The target is a NUDIX domain-containing protein from Bacillales.

Target sequence: MYVNARAIIERTNNDNDQVEVLMQVRNKPNEAKALEFPGGRLEEYESIEQALVREVFEETGLKVKYIIDNTNKQIHINNQIELETLSPYFVYQTTKGPIDSIGFIFRCEVEDYEAYSSDEAYGHRWIEVKELEQMFQENVDQFDWLTQGIINHYLHIRN

Starting minibinder sequence: NEEEIKEEIFYVFKLILAFFKINRALRKELFKPLFGGDDDDEDEIKELERQIEIVEAIIAILEAEEEKLEKELREARQ

In silico complex, binder last:
């Protein structure tokens, strides 16, 4: 099973107070070009938060400032063992099909909102959530299959 | 000057991520004896603990440098 951390990076447009999210295109030659959120697999002995920060930086060049609504994170230490408990924004899992994966979605903000190209992704752009809703309704196939499910849930549960 | 500060922040953060990876590898080696360890590993465990302390100290220095650079960036933007 693949374990993933993925970011819904939010910012507020200071001209109209609309929330925008950062999207990108994955830079893989054998895949159709489609919009996605930054994220990827946890490495061995990597915490979920470390993976989120690393994947966002590697794919966008942006540094995570904080995870939104991360006030219930707890650290418990027993001798040499550290246990971290936290609440993701939501969880996704592929329940049928050839891909066996689980992912943890986090809402976050970043330092300096200027995105950079990377070896892993390109075409970074900020999209107003209202526009995202229209894009999803009008042409869902512009998003990859995983991102379609993430957007659907995000739009359902956000305020 | 602002662009030079941003490039320094980017570079420092790349170093922080690299040392995080080193720290994870050391902790993996530290915990290996718990699943099949030998009592003769005590010196190896102490050496791994020392290396982890050094790496964490390096990370702390880099994080302080990054914070200093973030302050300089805010000042350059005024």
């Amino acid at each position: 099973m693949y374990v993933n951390a993925r970011a819904i990076i939010e910012r507020t447009n200071n001209d109209n107070d609309q929330v925008e999210v950062l999207m990108q295109v994955r830079n893989k030659p054998n895949e159709a070009k489609a919009l996605e959120f930054p994220g990827g697999r946890l490495e061995e002995y990597e915490s979920i938060e470390q993976a989120l920060v690393r994947e966002v930086f590697e794919e966008t060049g942006l540094k995570v400032k904080y995870i939104i609504d991360n006030t219930n994170k707890q650290i418990h230490i027993n001798n040499q063992i550290e246990l971290e408990t936290l609440s993701p924004y939501f969880v996704y899992q592929t329940t049928k099909g050839p891909i066996d994966s689980i992912g943890f979605i986090f809402r976050c903000e970043v330092e300096d909102y200027e995105a950079y190209s990377s070896d892993e992704a390109y075409g970074h752009r900020w999209i107003e959530v209202k526009e995202l809703e229209q894009m999803f309704q009008e042409n869902v196939d512009q998003f990859d299959w995983l991102t379609q499910g993430i957007i659907n849930h995000y739009l359902h549960i956000r305020n | 000057n602002e662009e030079e500060i941003k490039e320094e922040i980017f570079y420092v953060f790349k170093l922080i991520l690299a040392f995080f990876k080193i720290n994870r590898a050391l902790r993996k080696e530290l915990f290996k004896p718990l699943f099949g360890g030998d009592d003769d590993d005590e010196d190896e465990i102490k050496e791994l603990e020392r290396q982890i302390e050094i790496v964490e100290a390096i990370i702390a220095i880099l994080e302080a440098e990054e914070e200093k650079l973030e302050k300089e960036l805010r000042e350059a933007r005024q």

All structures and binding outcomes here are computed predictions, not measurements.

## Design 1: positions 13 and 70

The starting binder, our first reference, gets methionine in place of Phe13 and leucine in place of Glu70. Phe13 touches the target's Val53, Phe57 and Lys63, while Glu70 pairs with Lys63 but sits near the target's Glu111.

Together, the changes make predicted binding stronger, and this becomes the reference. Met13 keeps Phe57 and Lys63, and Leu70 rests against Lys63 and Glu111. The binder's Leu73 now reaches target Tyr113, and its Arg74 forms a salt bridge with Glu111. Relieving repulsion between the glutamates may help, though neither change is tested alone.

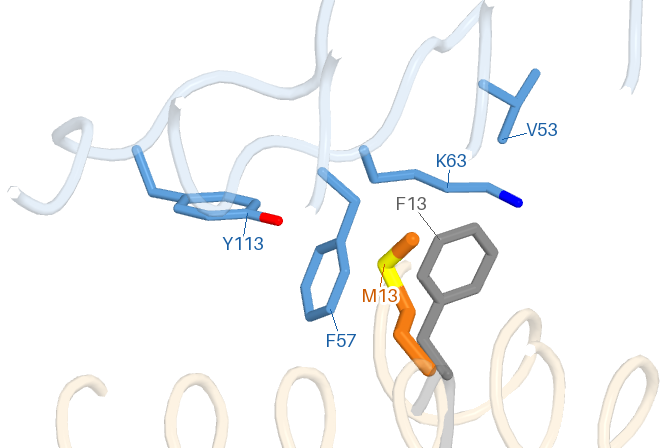
Methionine in place of Phe13, with the old side chain gray, the new one orange, and target Val53, Phe57, Lys63 and Tyr113 blue. Here and below, any dashes link polar atoms that lie close in one sampled model; some don't hold up in repeat predictions, and the text doesn't count them.

## Design 2: position 10

Next comes histidine in place of Phe10, a first-helix residue lying against target Phe57. With histidine introduced, predicted affinity rises, and the change is kept. His10 holds Phe57 and adds target Tyr116, so a smaller, more polar ring may fit these aromatics better.

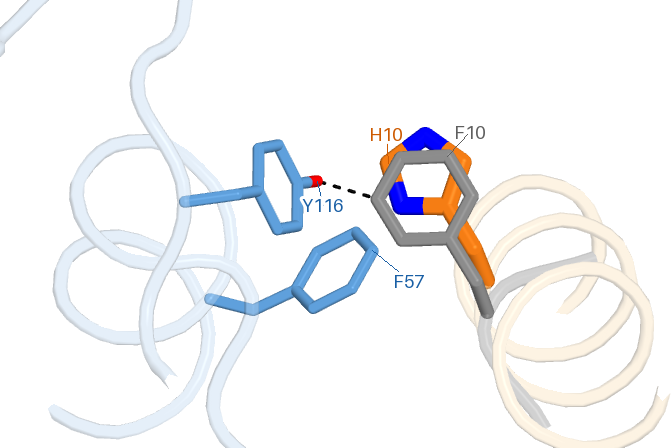
Histidine in place of Phe10, beside target Phe57 and Tyr116.

## Design 3: positions 10 and 70

This design has tryptophan in place of His10, which touches target Phe57 and Tyr116, and glutamine in place of Leu70, which touches target Glu111. The mutant is expected to bind far less avidly than the reference. Those contacts survive, and Trp10 even hydrogen-bonds to Tyr116, so the contacts do not explain the drop.

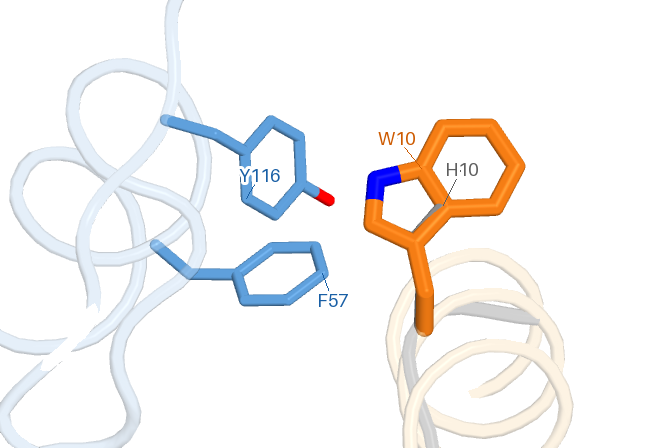
Tryptophan in place of His10, beside target Phe57 and Tyr116.

## Design 4: the same pair

Now tyrosine goes in place of His10, by target Phe57 and Tyr116, and glutamate in place of Leu70, by target Glu111. The predicted effect on binding is unfavorable. Tyr10 touches only Phe57, and Glu70 returns a negative charge to Glu111's neighborhood. Either could be responsible.

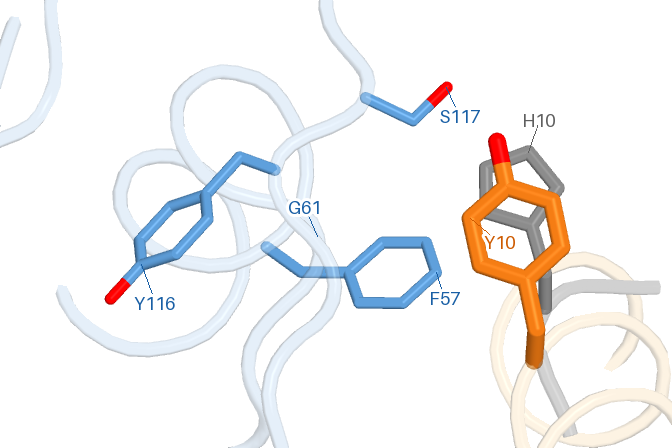
Tyrosine in place of His10, with target Phe57, Gly61, Tyr116 and Ser117.

## Design 5: positions 24 and 73

The changes are proline in place of Arg24 and alanine in place of Leu73. Arg24 forms salt bridges with target Glu43 and Glu46 and leans on Tyr45, while Leu73 meets target Tyr113.

The binder is predicted to underperform the reference badly, and it cannot be placed reliably on the target. Proline removes a charge and tends to break helices, making it a likely cause, though the shortened side chain at 73 may contribute.

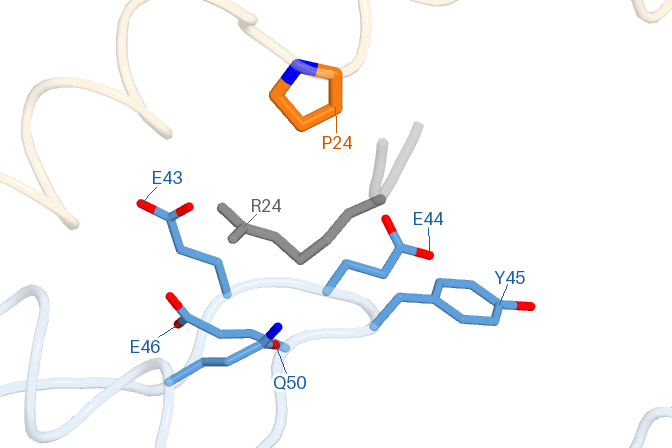
Proline in place of Arg24, overlaid on the reference pose near target Glu43, Tyr45 and Glu46.

## Design 6: positions 13, 17, 28 and 73

Here leucine goes in place of Met13, glutamate in place of Leu17, tryptophan in place of Lys28 and aspartate in place of Leu73. On the target, Met13 touches Phe57 and Lys63, Leu17 touches Arg54 and Phe57, Lys28 pairs with Glu44, and Leu73 meets Tyr113.

The set makes predicted binding much weaker, leaving no dependable bound structure. Putting acids against aromatic rings and giving up a salt bridge are both plausible costs.

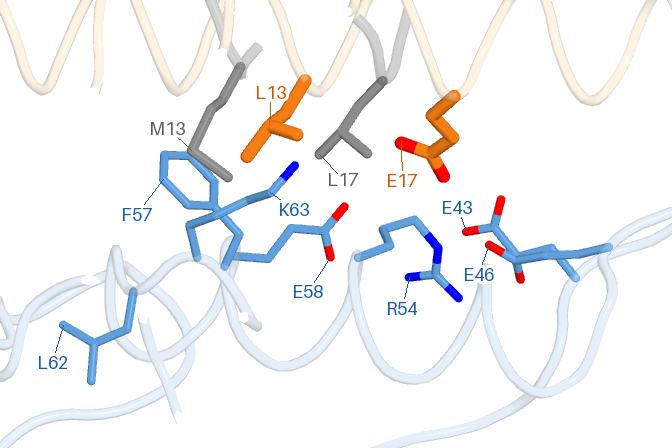
Glutamate in place of Leu17 and leucine in place of Met13, with target residues including Arg54, Phe57 and Lys63.

## Design 7: positions 15, 66, 74 and 77

This design puts glutamine in place of both Leu15 and Arg77, aspartate in place of Glu66, and alanine in place of Arg74. Leu15 has no lasting target contact, while Glu66, Arg74 and Arg77 pair with target Lys63, Glu111 and Asp112, respectively.

With these introduced, predicted affinity falls. Asp66 keeps its salt bridge, but Ala74 and Gln77 let go of the target, and binder Lys6 loses its contact with target Tyr113. Reduced attraction to this acidic loop may be the reason.

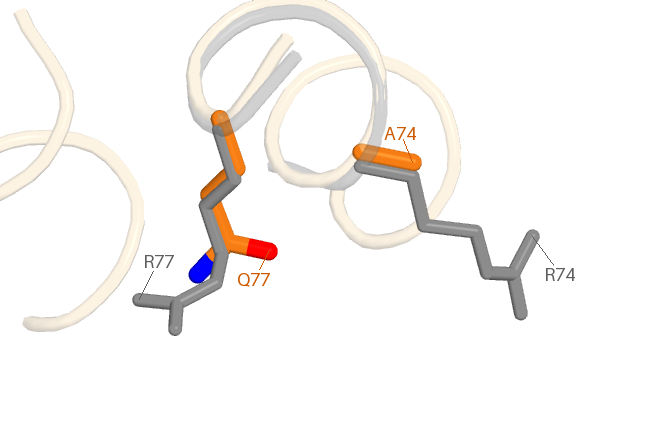
Glutamine in place of Arg77 and alanine in place of Arg74, with the reference binder overlaid on the new pose.

## Design 8: positions 73 and 74

Lysine goes in place of both Leu73, which touches target Tyr113, and Arg74, which pairs with target Glu111. The mutant is expected to bind far less avidly than the reference. Lys73 trades Tyr113 for a salt bridge with target Asp112, Lys74 disengages, and binder Arg77 loses its hydrogen bond to the Asp112 backbone. The new charge pair apparently cannot make up for the rearrangement.

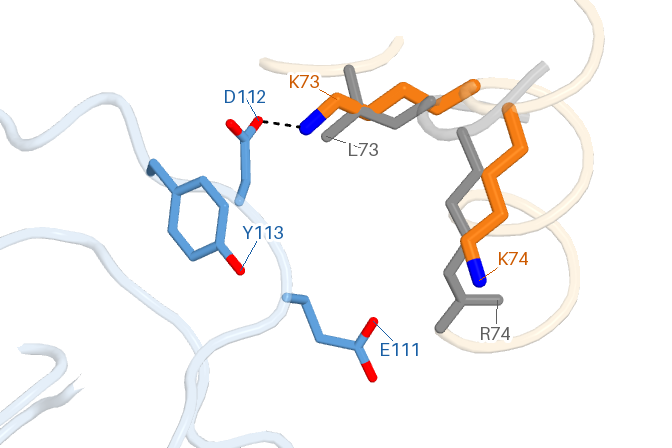
Lysines in place of Leu73 and Arg74, beside target Glu111, Asp112 and Tyr113.

## Design 9: positions 31, 32, 39 and 66

The binder gets histidine in place of Phe31, glutamate in place of Lys32, glycine in place of Asp39 and aspartate in place of Glu66. Only Phe31 and Glu66 have steady target partners, Tyr45 and Lys63.

The computed effect on binding is unfavorable. Both partners are retained, and Glu32 adds a hydrogen bond to Tyr45. However, the binder's Lys6 and Leu73 come away from target Tyr113, which may contribute.

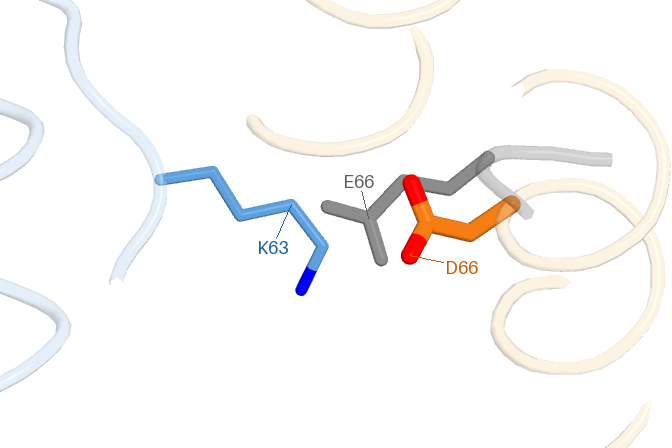
Aspartate in place of Glu66, beside target Lys63.

## Design 10: positions 13, 29, 66 and 70

This one has arginine in place of Met13, glutamine in place of Glu29, aspartate in place of Glu66 and valine in place of Leu70. On the target, Met13 touches Phe57 and Lys63, Glu66 pairs with Lys63, and Leu70 meets Glu111. Glu29 has no regular partner.

The binder is predicted to fall far short of the reference, and its position on the target is uncertain. Repulsion between Arg13 and Lys63 is one possible cause.

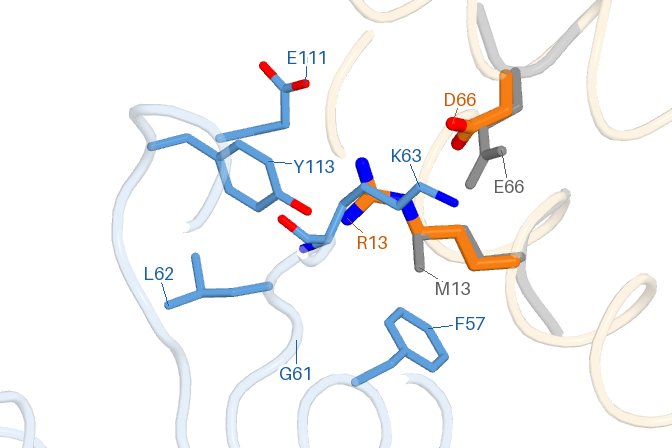
Arginine in place of Met13 and aspartate in place of Glu66, overlaid on the reference pose near target Phe57, Lys63 and Glu111.

## Design 11: positions 31, 53, 66 and 74

Histidine goes in place of Phe31, aspartate in place of Glu66, and alanine in place of both Glu53 and Arg74. Phe31, Glu66 and Arg74 meet target Tyr45, Lys63 and Glu111, respectively, while Glu53 makes no lasting contact.

These changes make modelled binding weaker. His31 and Asp66 keep their partners, but the Glu111 salt bridge disappears, and the binder's Lys6 and Leu73 leave target Tyr113. A looser hold on that loop may play a part.

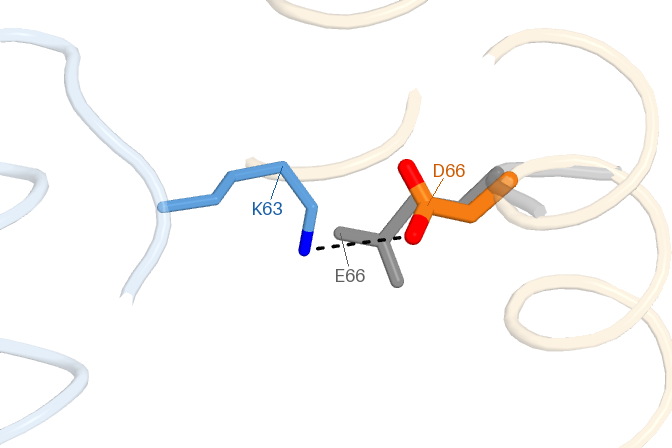
Aspartate in place of Glu66, with target Lys63.

## Design 12: positions 20 and 77

The changes are tryptophan in place of Phe20, which only grazes target Gln50, and glutamine in place of Arg77, which holds target Asp112 by a salt bridge and a backbone hydrogen bond.

With both introduced, predicted affinity rises, giving a new reference. Trp20 lies against target Gln50 and Val53, and binder Arg24 settles against target Glu43. Gln77 keeps only the hydrogen bond. The larger ring plausibly covers surface that phenylalanine misses, although its effect is not isolated.

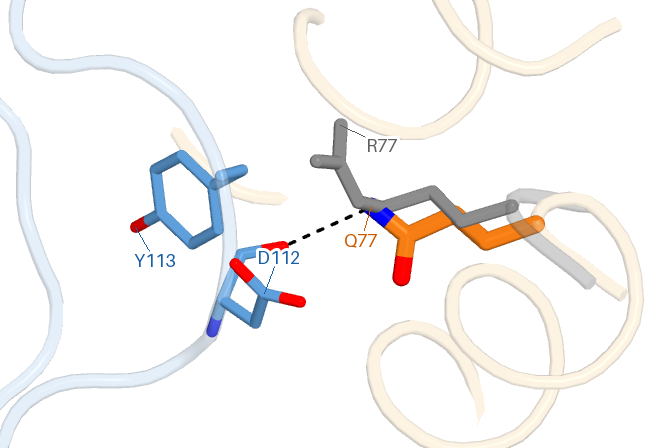
Glutamine in place of Arg77, beside target Asp112 and Tyr113.

## Design 13: positions 31 and 66

Asparagine goes in place of Phe31, next to target Tyr45, and aspartate in place of Glu66, next to target Lys63. The mutant is expected to bind about as well as the reference, which stays unchanged. Both shorter residues keep their partners. The binder's Leu73, Arg74 and Gln77 lose contacts, perhaps offset by a new salt bridge from its Lys6 to target Asp112.

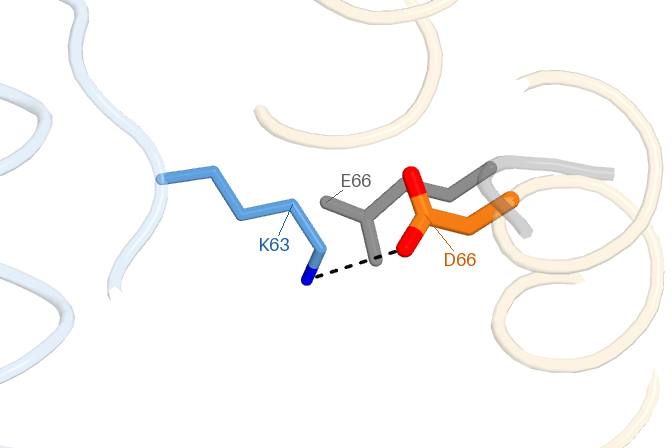
Aspartate in place of Glu66, next to target Lys63.

## Design 14: positions 13, 24, 28 and 49

This design has valine in place of Met13, histidine in place of Arg24, isoleucine in place of Lys28 and glutamine in place of Glu49. On the target, Met13 touches Phe57 and Lys63, Arg24 pairs with Glu43 and Glu46, Lys28 pairs with Glu44, and Glu49 brushes Gln80.

The predicted effect on binding is strongly unfavorable. Val13 loses Lys63. His24 and Ile28 still touch the acidic loop, and His24 hydrogen-bonds to target Gln50, but the salt bridges there are gone, probably at considerable cost.

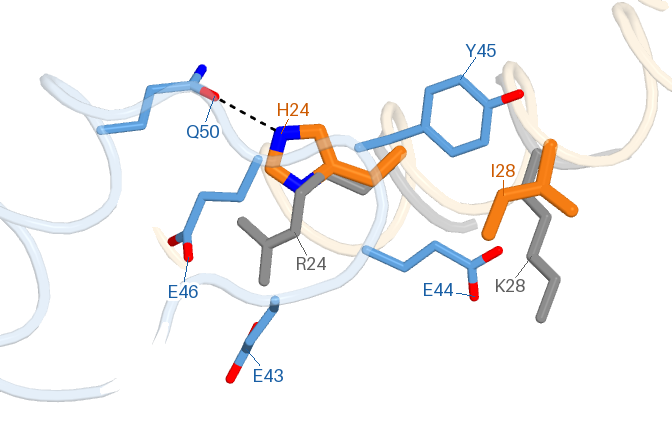
Histidine in place of Arg24 and isoleucine in place of Lys28, with target Glu43, Glu44, Tyr45, Glu46 and Gln50.

## Design 15: position 24

The only change is tyrosine in place of Arg24, the partner of target Glu43 and Glu46. The binder is predicted to underperform the reference by a wide margin. Tyr24 touches target Tyr45, Glu46 and Gln50 but cannot form salt bridges, suggesting that packing is no substitute for positive charge here.

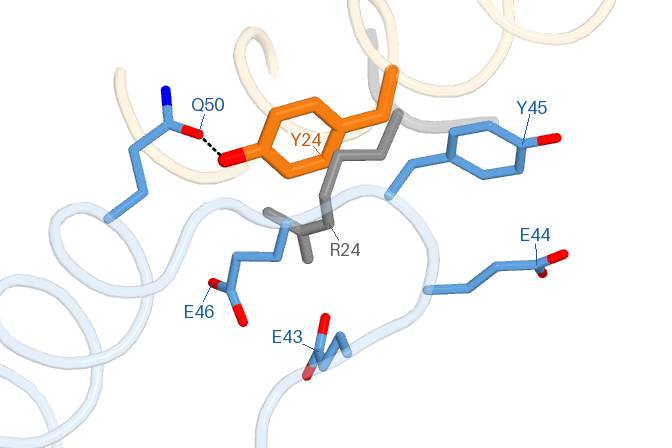
Tyrosine in place of Arg24, with target Glu43, Glu44, Tyr45, Glu46 and Gln50.

## Design 16: position 39

Glycine goes in place of Asp39, a binder loop residue without a steady target partner. This leaves predicted binding about the same and is not kept. Gly39 also makes no lasting contact, which probably explains the tolerance.

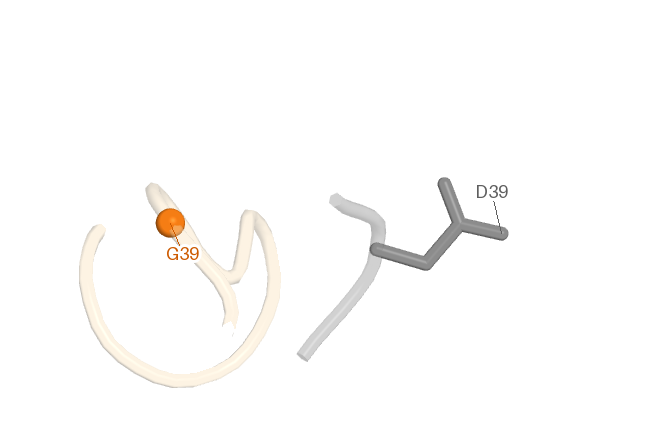
Glycine in place of Asp39, with the reference binder overlaid on the new pose.

## Design 17: position 29

Next is glutamine in place of Glu29, a first-helix residue that does not engage the target. Computed affinity holds roughly steady, and the reference stands. Gln29 finds no partner either, so this charge seems to matter little.

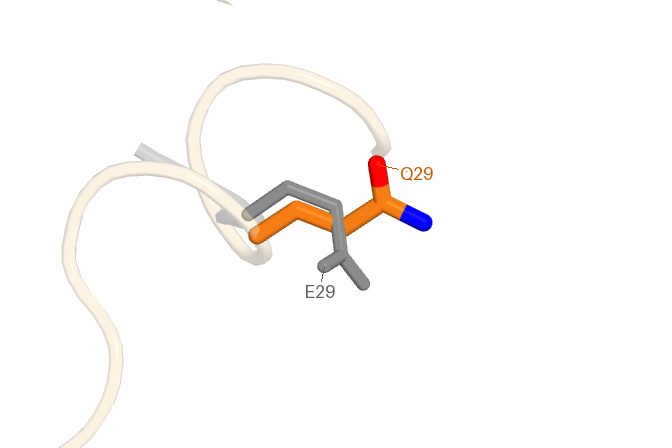
Glutamine in place of Glu29 on the binder.

## Design 18: positions 19, 31, 33 and 40

The binder gets histidine in place of Phe19, asparagine in place of Phe31, alanine in place of Pro33 and arginine in place of Asp40. Only Phe31 consistently touches the target, at Tyr45.

The mutant is expected to bind more avidly than the reference, and all four changes are kept. Asn31 retains Tyr45 and the other three remain unengaged, but the binder's Leu34 and Phe35 now reach target Gln80 and Ile81, respectively. Removing proline may let the helix end settle differently, though no single change can be credited.

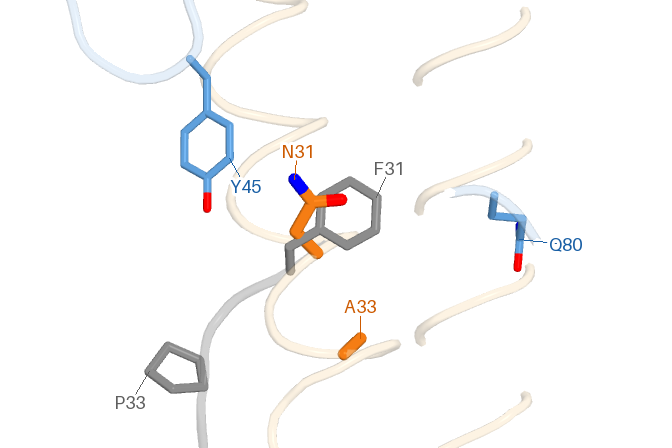
Asparagine in place of Phe31 and alanine in place of Pro33, with target Tyr45 and Gln80.

## What the predictions favor

Design 18 is the best overall, with a confidently modelled interface and far better predicted binding than the start.

Final sequence: NEEEIKEEIHYVMKLILAHWKINRALRKELNKALFGGDDRDEDEIKELERQIEIVEAIIAILEAEEEKLLKELREAQQ

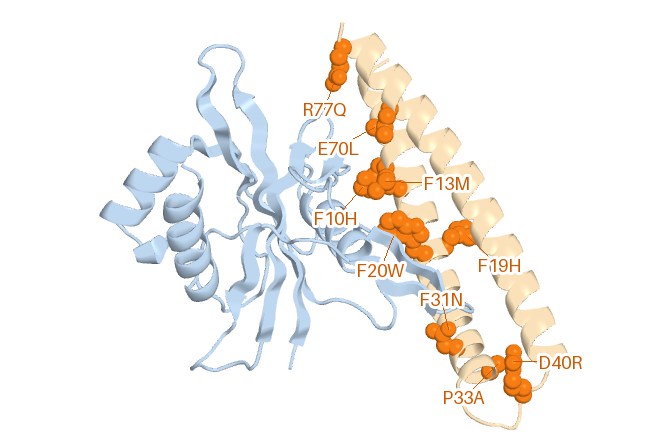
The final complex, with the target pale blue, the binder pale orange and side chains that differ from the start as orange spheres.

The predictions favor positive charge facing the target's Glu43, Glu44 and Glu46. The binder's Arg24 is the clearest case, with Lys28 likely helping. Around target Phe57, they favor compact histidine at binder position 10 and hydrophobic residues at 13 and 17. Tryptophan at 20 appears to suit target Gln50 and Val53, as do the binder's nonpolar Leu34 and Phe35 against target Gln80 and Ile81.

On the second helix, the favored pattern is an acid at 66 for target Lys63, leucines at 70 and 73 for target Glu111 and Tyr113, and arginine at 74 for Glu111. Neutral polar residues are accommodated at 31 and 77.

The predictions argue most directly against losing Arg24. They also disfavor designs with charges at 13, 17 or 73, or an acid at 70, though that evidence comes from combined changes.